Researcher: How does a nanobody grip helices where small alanines and a few larger hydrophobic side chains lie among arginines, glutamines and an aspartate? That is the surface offered by our target, the GpW protein from Betaproteobacteria.

Target sequence: MSAACTANQLQQARARLQAYLAAEVRILESQEYVIGNGGTARRNRRADLESVQAGIKEVRAEIQRLESLAEPRVAYIRPY

Starting nanobody: EVQLVESGGGLVQAGGSLRLSCVASGISIMDDLTAWYRQPPGNERDWVATILRDLTTYADSVKGRFTVSRDNAKNTLYLQMNSLEPEDTATYYCWDNRNSIWGQGTLVTVSS

Predicted structure:
Amino acid sequence: MSAACTANQLQQARARLQAYLAAEVRILESQEYVIGNGGTARRNRRADLESVQAGIKEVRAEIQRLESLAEPRVAYIRPY
Amino acid sequence: EVQLVESGGGLVQAGGSLRLSCVASGISIMDDLTAWYRQPPGNERDWVATILRDLTTYADSVKGRFTVSRDNAKNTLYLQMNSLEPEDTATYYCWDNRNSIWGQGTLVTVSS
Repeated sequence: MSAACTANQLQQARARLQAYLAAEVRILESQEYVIGNGGTARRNRRADLESVQAGIKEVRAEIQRLESLAEPRVAYIRPY
Repeated sequence: EVQLVESGGGLVQAGGSLRLSCVASGISIMDDLTAWYRQPPGNERDWVATILRDLTTYADSVKGRFTVSRDNAKNTLYLQMNSLEPEDTATYYCWDNRNSIWGQGTLVTVSS
């Protein structure tokens, strides 16, 4: 995989992370949490938050993997 | 055959409006976290807007001009773009989180 291809994939993953973080903020700020009395609305927001947080975890792992591939040949070497 | 197909791009004058569609086939995007991204020529892919259930979120650069929506009966994601500017010129992509797939993109060119 070329350095240019890895850089492109890394940029795309970072754009996806930006979207997930914005969605997470929007869910946490949801007005339905405070005013809505329906259990369905609260359950939906919890499910939405869990889905977004799973996406954040997945894309952060992808970014970490791609950053490892983008390192110069002087890579971090862990003897353990 | 699972895919997302964007359409509705084209050439439009500054100040104009355009509506993009993203049709999902082979999968359902109902209640999925779905989003629009754009990649200006020679630049990085940027996030534009996200919809999840009834929540919508926008990048600051498009707030007030763009509106994302979804028609679950048609399995289609929309992006309404108003007050278009030359800096909105880009290839627009849709993304579905649950299935982890991109569309092929649709080109929008805004001329001054």

Modeller: It has to cover the nonpolar patches while leaving polar groups with partners or water. Every structure and outcome here is computed, with no laboratory measurement behind it. Numbering is sequential along each chain, without an antibody scheme. Each round is compared with the reference, the best design so far.

Researcher: What does I29L+N97S do to the starting design?

Modeller: It is predicted to stabilize the complex, and both substitutions enter the reference. Position 29 in CDR1 has no steady target contact with either side chain. In CDR3, Ser97 still rests against the target's Tyr20 but gives up the hydrogen bond Asn97 made to it. Meanwhile the binder's Trp95 reaches that tyrosine, and its Tyr37 gains a hydrogen bond to the backbone of target Ala15. The smaller serine may let its neighbours settle closer, though neither substitution can be credited alone.

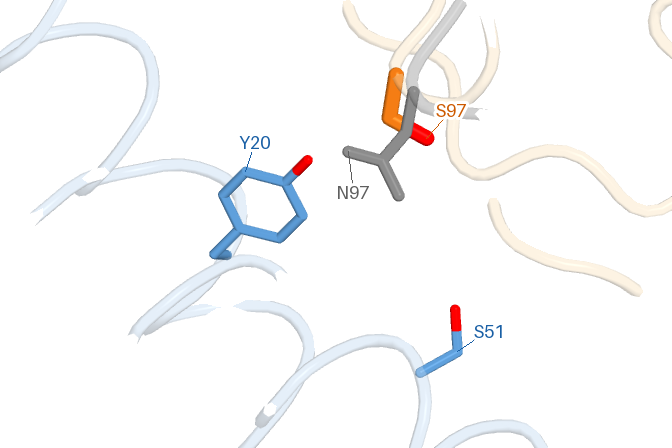
N97S beside target Tyr20 and Ser51, with the old side chain gray, the new one orange and target residues blue. Throughout, dashed lines are the polar contacts of just the one model drawn; only those that persist from model to model count as bonds in the text.

Researcher: What about R53F in CDR2?

Modeller: Predicted affinity is far lower. The binder's Arg53 lies against target Asn44 and forms a salt bridge with target Asp48. Phenylalanine offers that carboxylate neither charge nor hydrogen bonds, which may be why no reliable arrangement of the complex emerges.

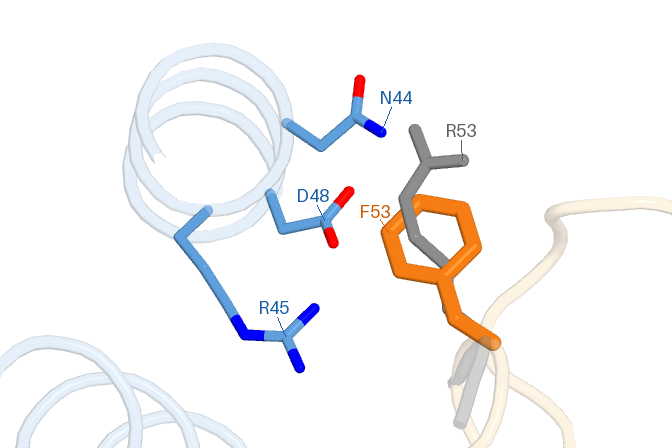
R53F laid onto the earlier pose, near target Asn44, Arg45 and Asp48.

Researcher: And M30K in CDR1?

Modeller: Computed binding is essentially unchanged, so the reference stays. Neither methionine nor lysine keeps a contact with the target here, and the new charge presumably sits in water.

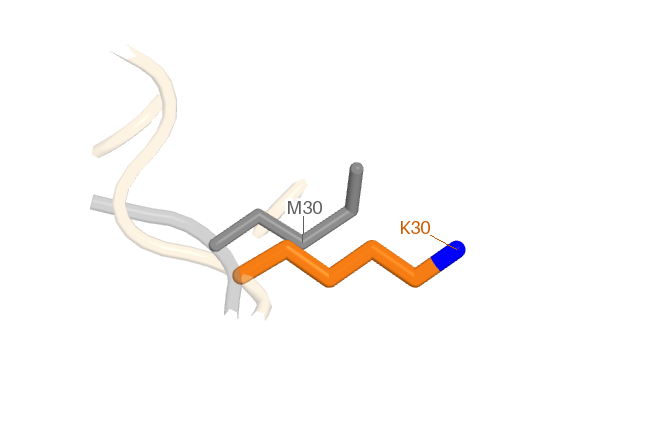
M30K, with no target residue close enough to be drawn.

Researcher: How does T50V+R53W fare?

Modeller: It brings a large predicted loss, with no dependable docking. In the reference, the binder's Thr50 only grazes target Ala19 and Ala23. Valine removes its hydroxyl, while tryptophan removes the charge paired with target Asp48. The latter echoes R53F, but the two effects cannot be separated.

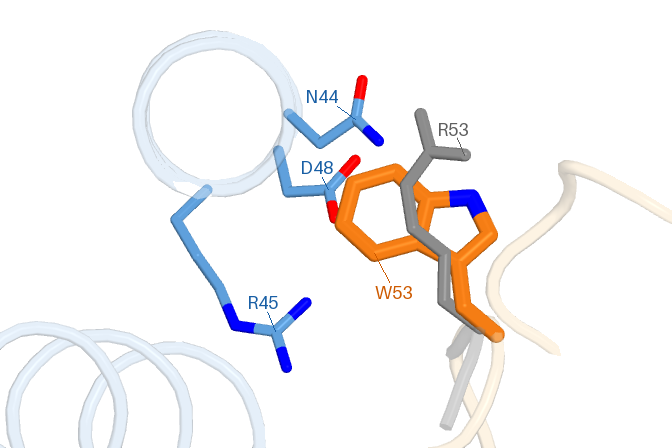
R53W laid onto the earlier pose, near target Asn44, Arg45 and Asp48.

Researcher: What happens with L55D in CDR2?

Modeller: Computed binding goes down. The binder's Leu55 nestles among target Arg26, Ile27, Ser30 and Arg45, whereas aspartate keeps only Arg26. The binder's Asp54 also loses its salt bridge to target Arg45, and its Thr57 leaves target Arg26, although its Leu33 picks up target Ala23. Despite the nearby positive charges, this spot seems to prefer a hydrocarbon that can lie along isoleucine and the arginines' nonpolar stems.

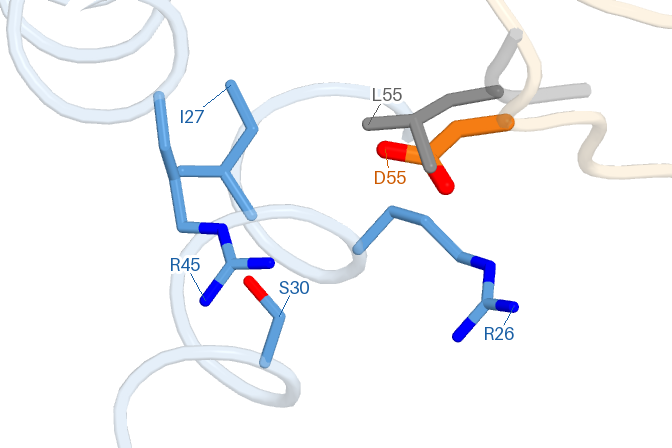
L55D among target Arg26, Ile27, Ser30 and Arg45.

Researcher: And T57R in the same loop?

Modeller: That is predicted to destabilize the complex severely. The binder's Thr57 fits against target Ala22 and Arg26, while the variant cannot be placed with confidence. A long, positive side chain would plausibly crowd the helix and repel that arginine.

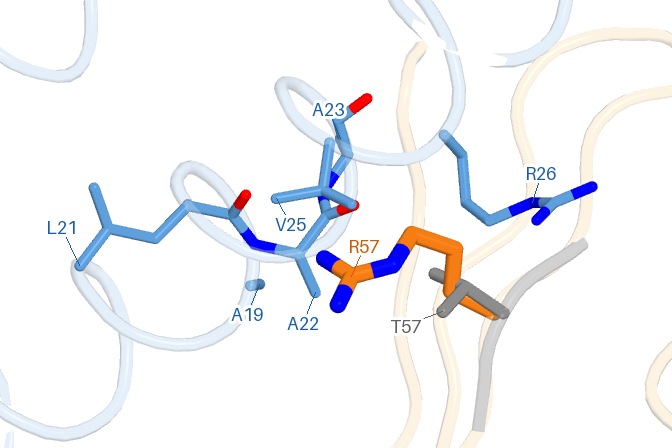
R57 from T57R laid onto the earlier pose, with target residues including Ala22, Ala23 and Arg26.

Researcher: What does L33D do in CDR1?

Modeller: It ranks far lower in the predictions, and its binding mode is unresolved. The binder's Leu33 leans on the ring of target Tyr20. Aspartate probably gives up that nonpolar contact and pays to shed water as well.

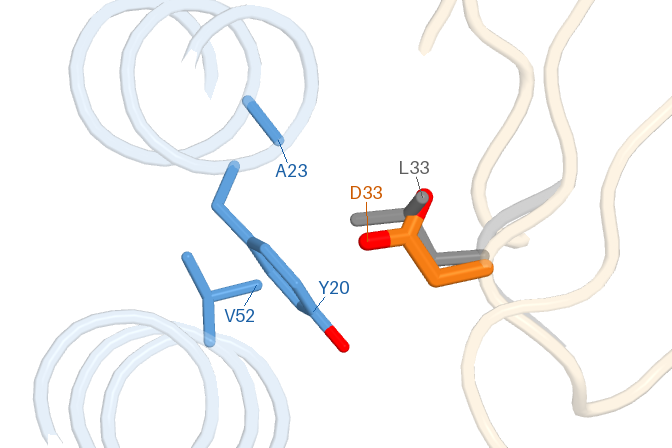
L33D laid onto the earlier pose, near target Tyr20, Ala23 and Val52.

Researcher: How about L52N+T56V, both in CDR2?

Modeller: Predicted affinity falls sharply, and no trustworthy complex appears. In the reference, the binder's Leu52 sits against target Asp48, and its Thr56 just brushes target Arg26. Making the first polar could weaken packing, and removing the second's hydroxyl could disturb the loop. Either might be responsible.

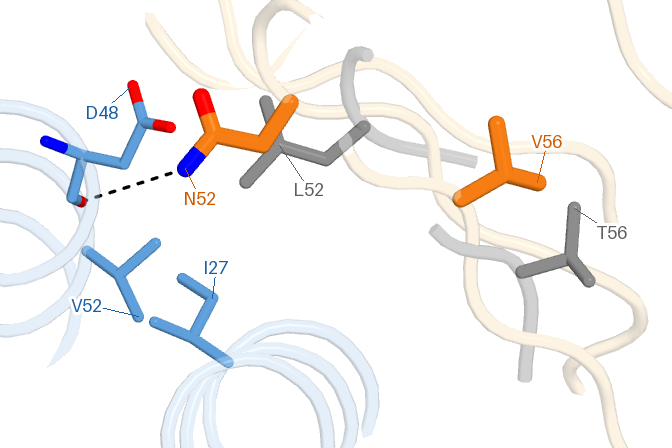
L52N+T56V, with target Ile27, Asp48 and Val52.

Researcher: And L52I+D54E?

Modeller: The predicted ranking hardly moves, so neither is kept. The binder's Ile52 retains leucine's contact with target Asp48 and adds target Ile27. Its Glu54 loses aspartate's salt bridge to target Arg45, and its Leu55 also parts from that arginine. Either gains offset losses, or these particular contacts matter little.

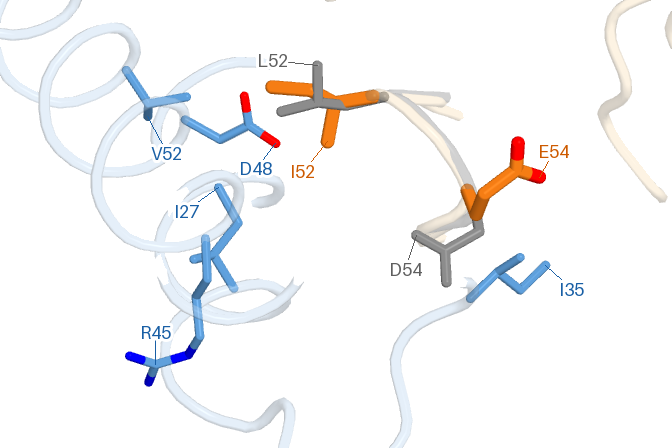
L52I+D54E, with target residues including Ile27, Arg45 and Asp48.

Researcher: What comes of T50D+S97T?

Modeller: Computed binding drops steeply, leaving no credible docked structure. Aspartate puts a charge where the binder's Thr50 skims target Ala19 and Ala23, and threonine adds a branch where its Ser97 meets target Tyr20. Burying charge beside alanines looks costly, but crowding at the tyrosine could contribute.

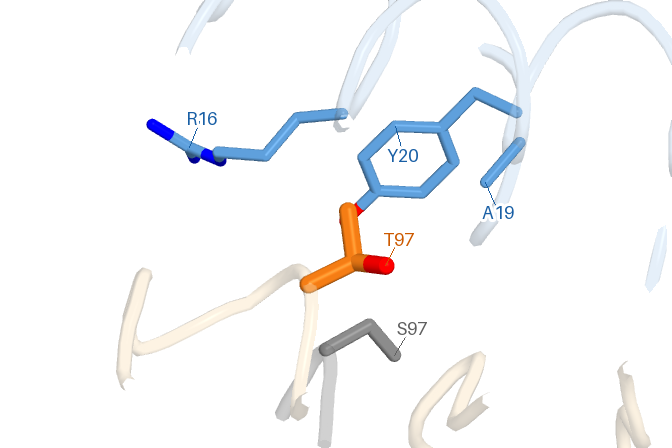
S97T near target Arg16, Ala19 and Tyr20.

Researcher: What of L33H+L52Y?

Modeller: A large predicted loss follows, with the nanobody's placement uncertain. The replaced leucines touch target Tyr20 and Asp48, respectively. Rigid, partly polar rings may fit those spaces poorly, though the blame cannot be divided.

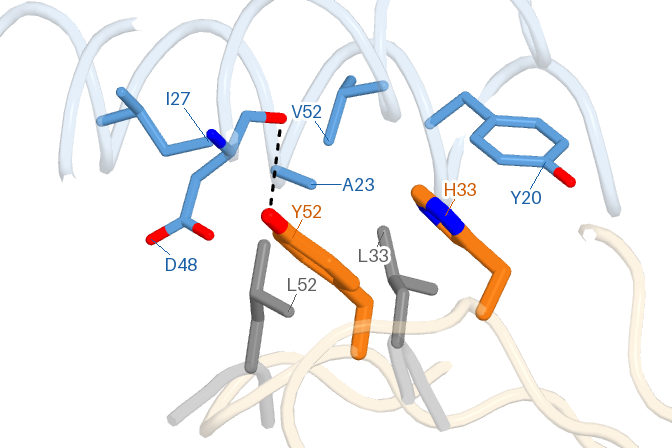
L33H+L52Y, with target residues including Tyr20, Ile27 and Asp48.

Researcher: And T50Q+S97N?

Modeller: The pair is predicted to destabilize the complex greatly, and no convincing fit is found. Asn97 returns the starting residue, which hydrogen-bonded to target Tyr20 in a docked complex. That casts suspicion on the binder's Gln50, perhaps too long for the space by target Ala19 and Ala23, although it is never tested alone.

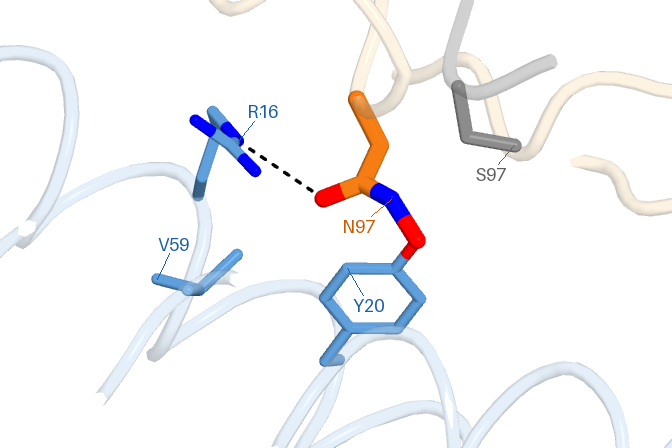
S97N near target Arg16, Tyr20 and Val59.

Researcher: What does D54E do by itself?

Modeller: Predicted affinity stays about level, and the reference stands. Glutamate again loses the salt bridge to target Arg45, only glancing off target Val34. The binder's Leu55 leaves that arginine, while its Leu33 gains target Ala23. The bridge therefore looks dispensable, and by comparison the earlier L52I appears roughly neutral.

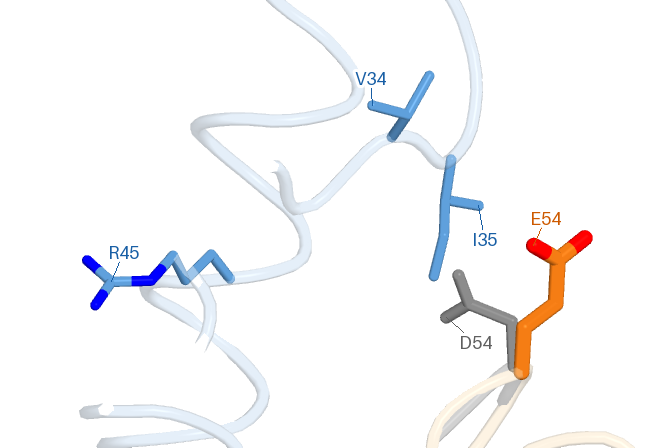
D54E near target Val34, Ile35 and Arg45.

Researcher: How does S100N in CDR3 compare?

Modeller: It gives a predicted gain and joins the reference. The binder's Ser100 has no lasting target contact, whereas asparagine lies against target Arg16 and hydrogen-bonds to it. The longer side chain apparently brings an acceptor within reach of an arginine already touched by the binder's Trp95 and Trp102.

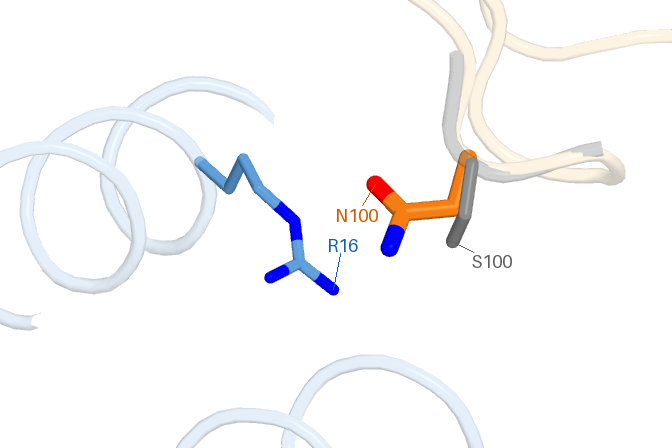
S100N beside target Arg16.

Researcher: And N100V, from there?

Modeller: Computed binding goes down, so asparagine stays. Valine loses both the hydrogen bond and the packing with target Arg16. Like serine it is short, and it has no polar group, suggesting that reach and hydrogen bonding are what help here.

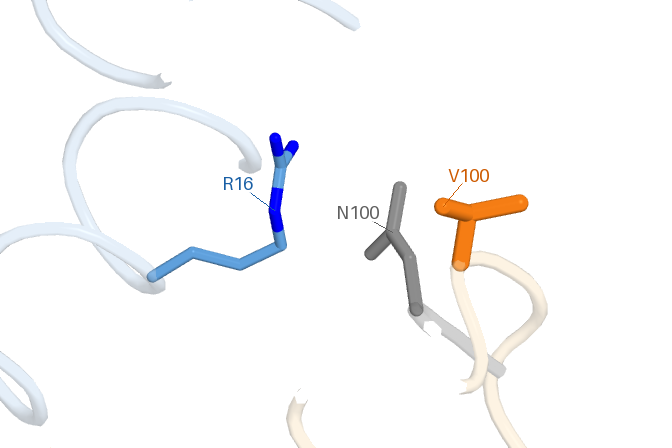
N100V beside target Arg16.

Researcher: What happens with R53Q?

Modeller: Predicted affinity is much lower. In this reference, the binder's Arg53 touches target Asn44 and Asp48 and salt-bridges the latter. Glutamine holds no steady contact, and the nanobody shifts. A neutral polar group seems unable to replace the ion pair.

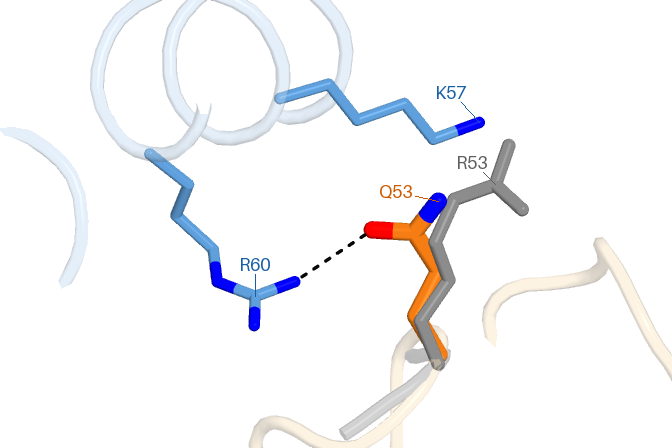
R53Q with the old binder laid onto the new pose, near target Lys57 and Arg60.

Researcher: And R53T+N100D?

Modeller: It ranks far lower in the predictions. The nanobody docks differently, so the old links to target Asp48 and Arg16 give way to others. Its Thr53 hydrogen-bonds to target Arg60, while its Asp100 salt-bridges target Arg42 and touches target Arg46. Those contacts say little about whether aspartate could suit Arg16 in the original pose.

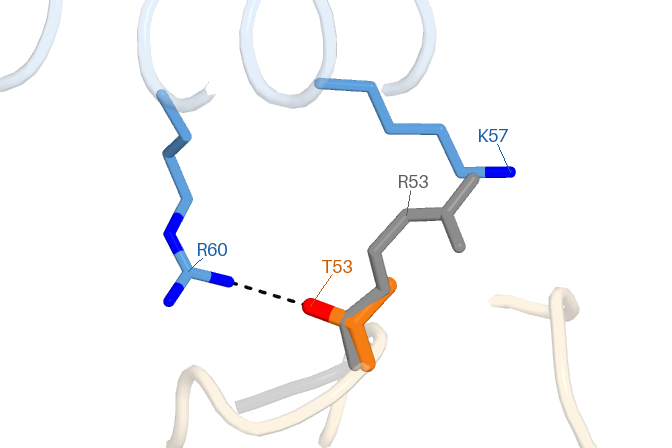
R53T with the old binder laid onto the new pose, near target Lys57 and Arg60.

Researcher: What about R53Y?

Modeller: The predicted loss is large, with no settled orientation. Tyrosine could donate a hydrogen bond to target Asp48, but it probably cannot make up for arginine's charge and flexible reach.

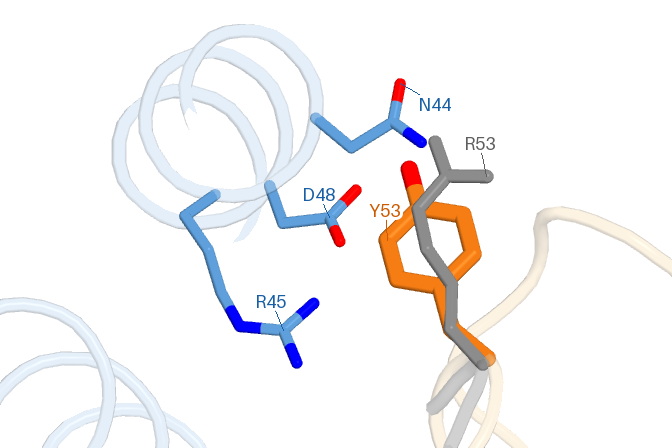
R53Y laid onto the earlier pose, near target Asn44, Arg45 and Asp48.

Researcher: And R53L?

Modeller: Computed binding falls heavily, and the docking is again unreliable. Leucine mimics some of arginine's nonpolar stem but leaves target Asp48 without its partner. Every replacement tried here removes the positive charge, making that the likeliest common cause.

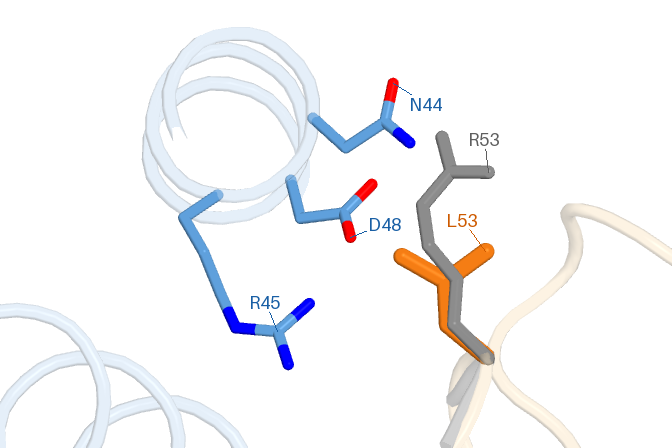
R53L laid onto the earlier pose, near target Asn44, Arg45 and Asp48.

Researcher: Which design comes out best overall?

Modeller: The one carrying I29L+N97S+S100N. Its predicted affinity is far higher than the starting design's, though the modelled interface is only moderately confident.

Final nanobody: EVQLVESGGGLVQAGGSLRLSCVASGISLMDDLTAWYRQPPGNERDWVATILRDLTTYADSVKGRFTVSRDNAKNTLYLQMNSLEPEDTATYYCWDSRNNIWGQGTLVTVSS

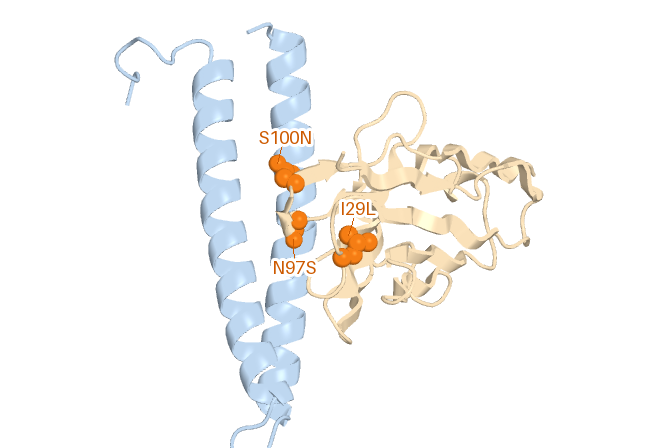
The whole final complex, with the target pale blue, the binder pale orange and side chains that differ from the start as orange spheres.

Researcher: So what does this target want from a binder?

Modeller: The predictions favor arginine at binder position 53, paired with target Asp48, and asparagine at 100, hydrogen-bonded to target Arg16. They favor leucine at 33 against target Tyr20 and Ala23, leucine at 55 against target Arg26 and Ile27, and leucine or isoleucine at 52. Compact threonine suits 57, and less certainly 50, while serine at 97 is supported only as part of a pair. The binder's Tyr37, Trp47, Trp95 and Trp102 also line the helix from target Ala15 to Ala22, though their importance is untested.

There appears to be latitude at binder position 30, and for either acidic residue at 54. The predictions argue against removing the charge at 53, putting aspartate at 33 or 55, arginine at 57 or valine at 100, and, more tentatively, against large or charged side chains at 50.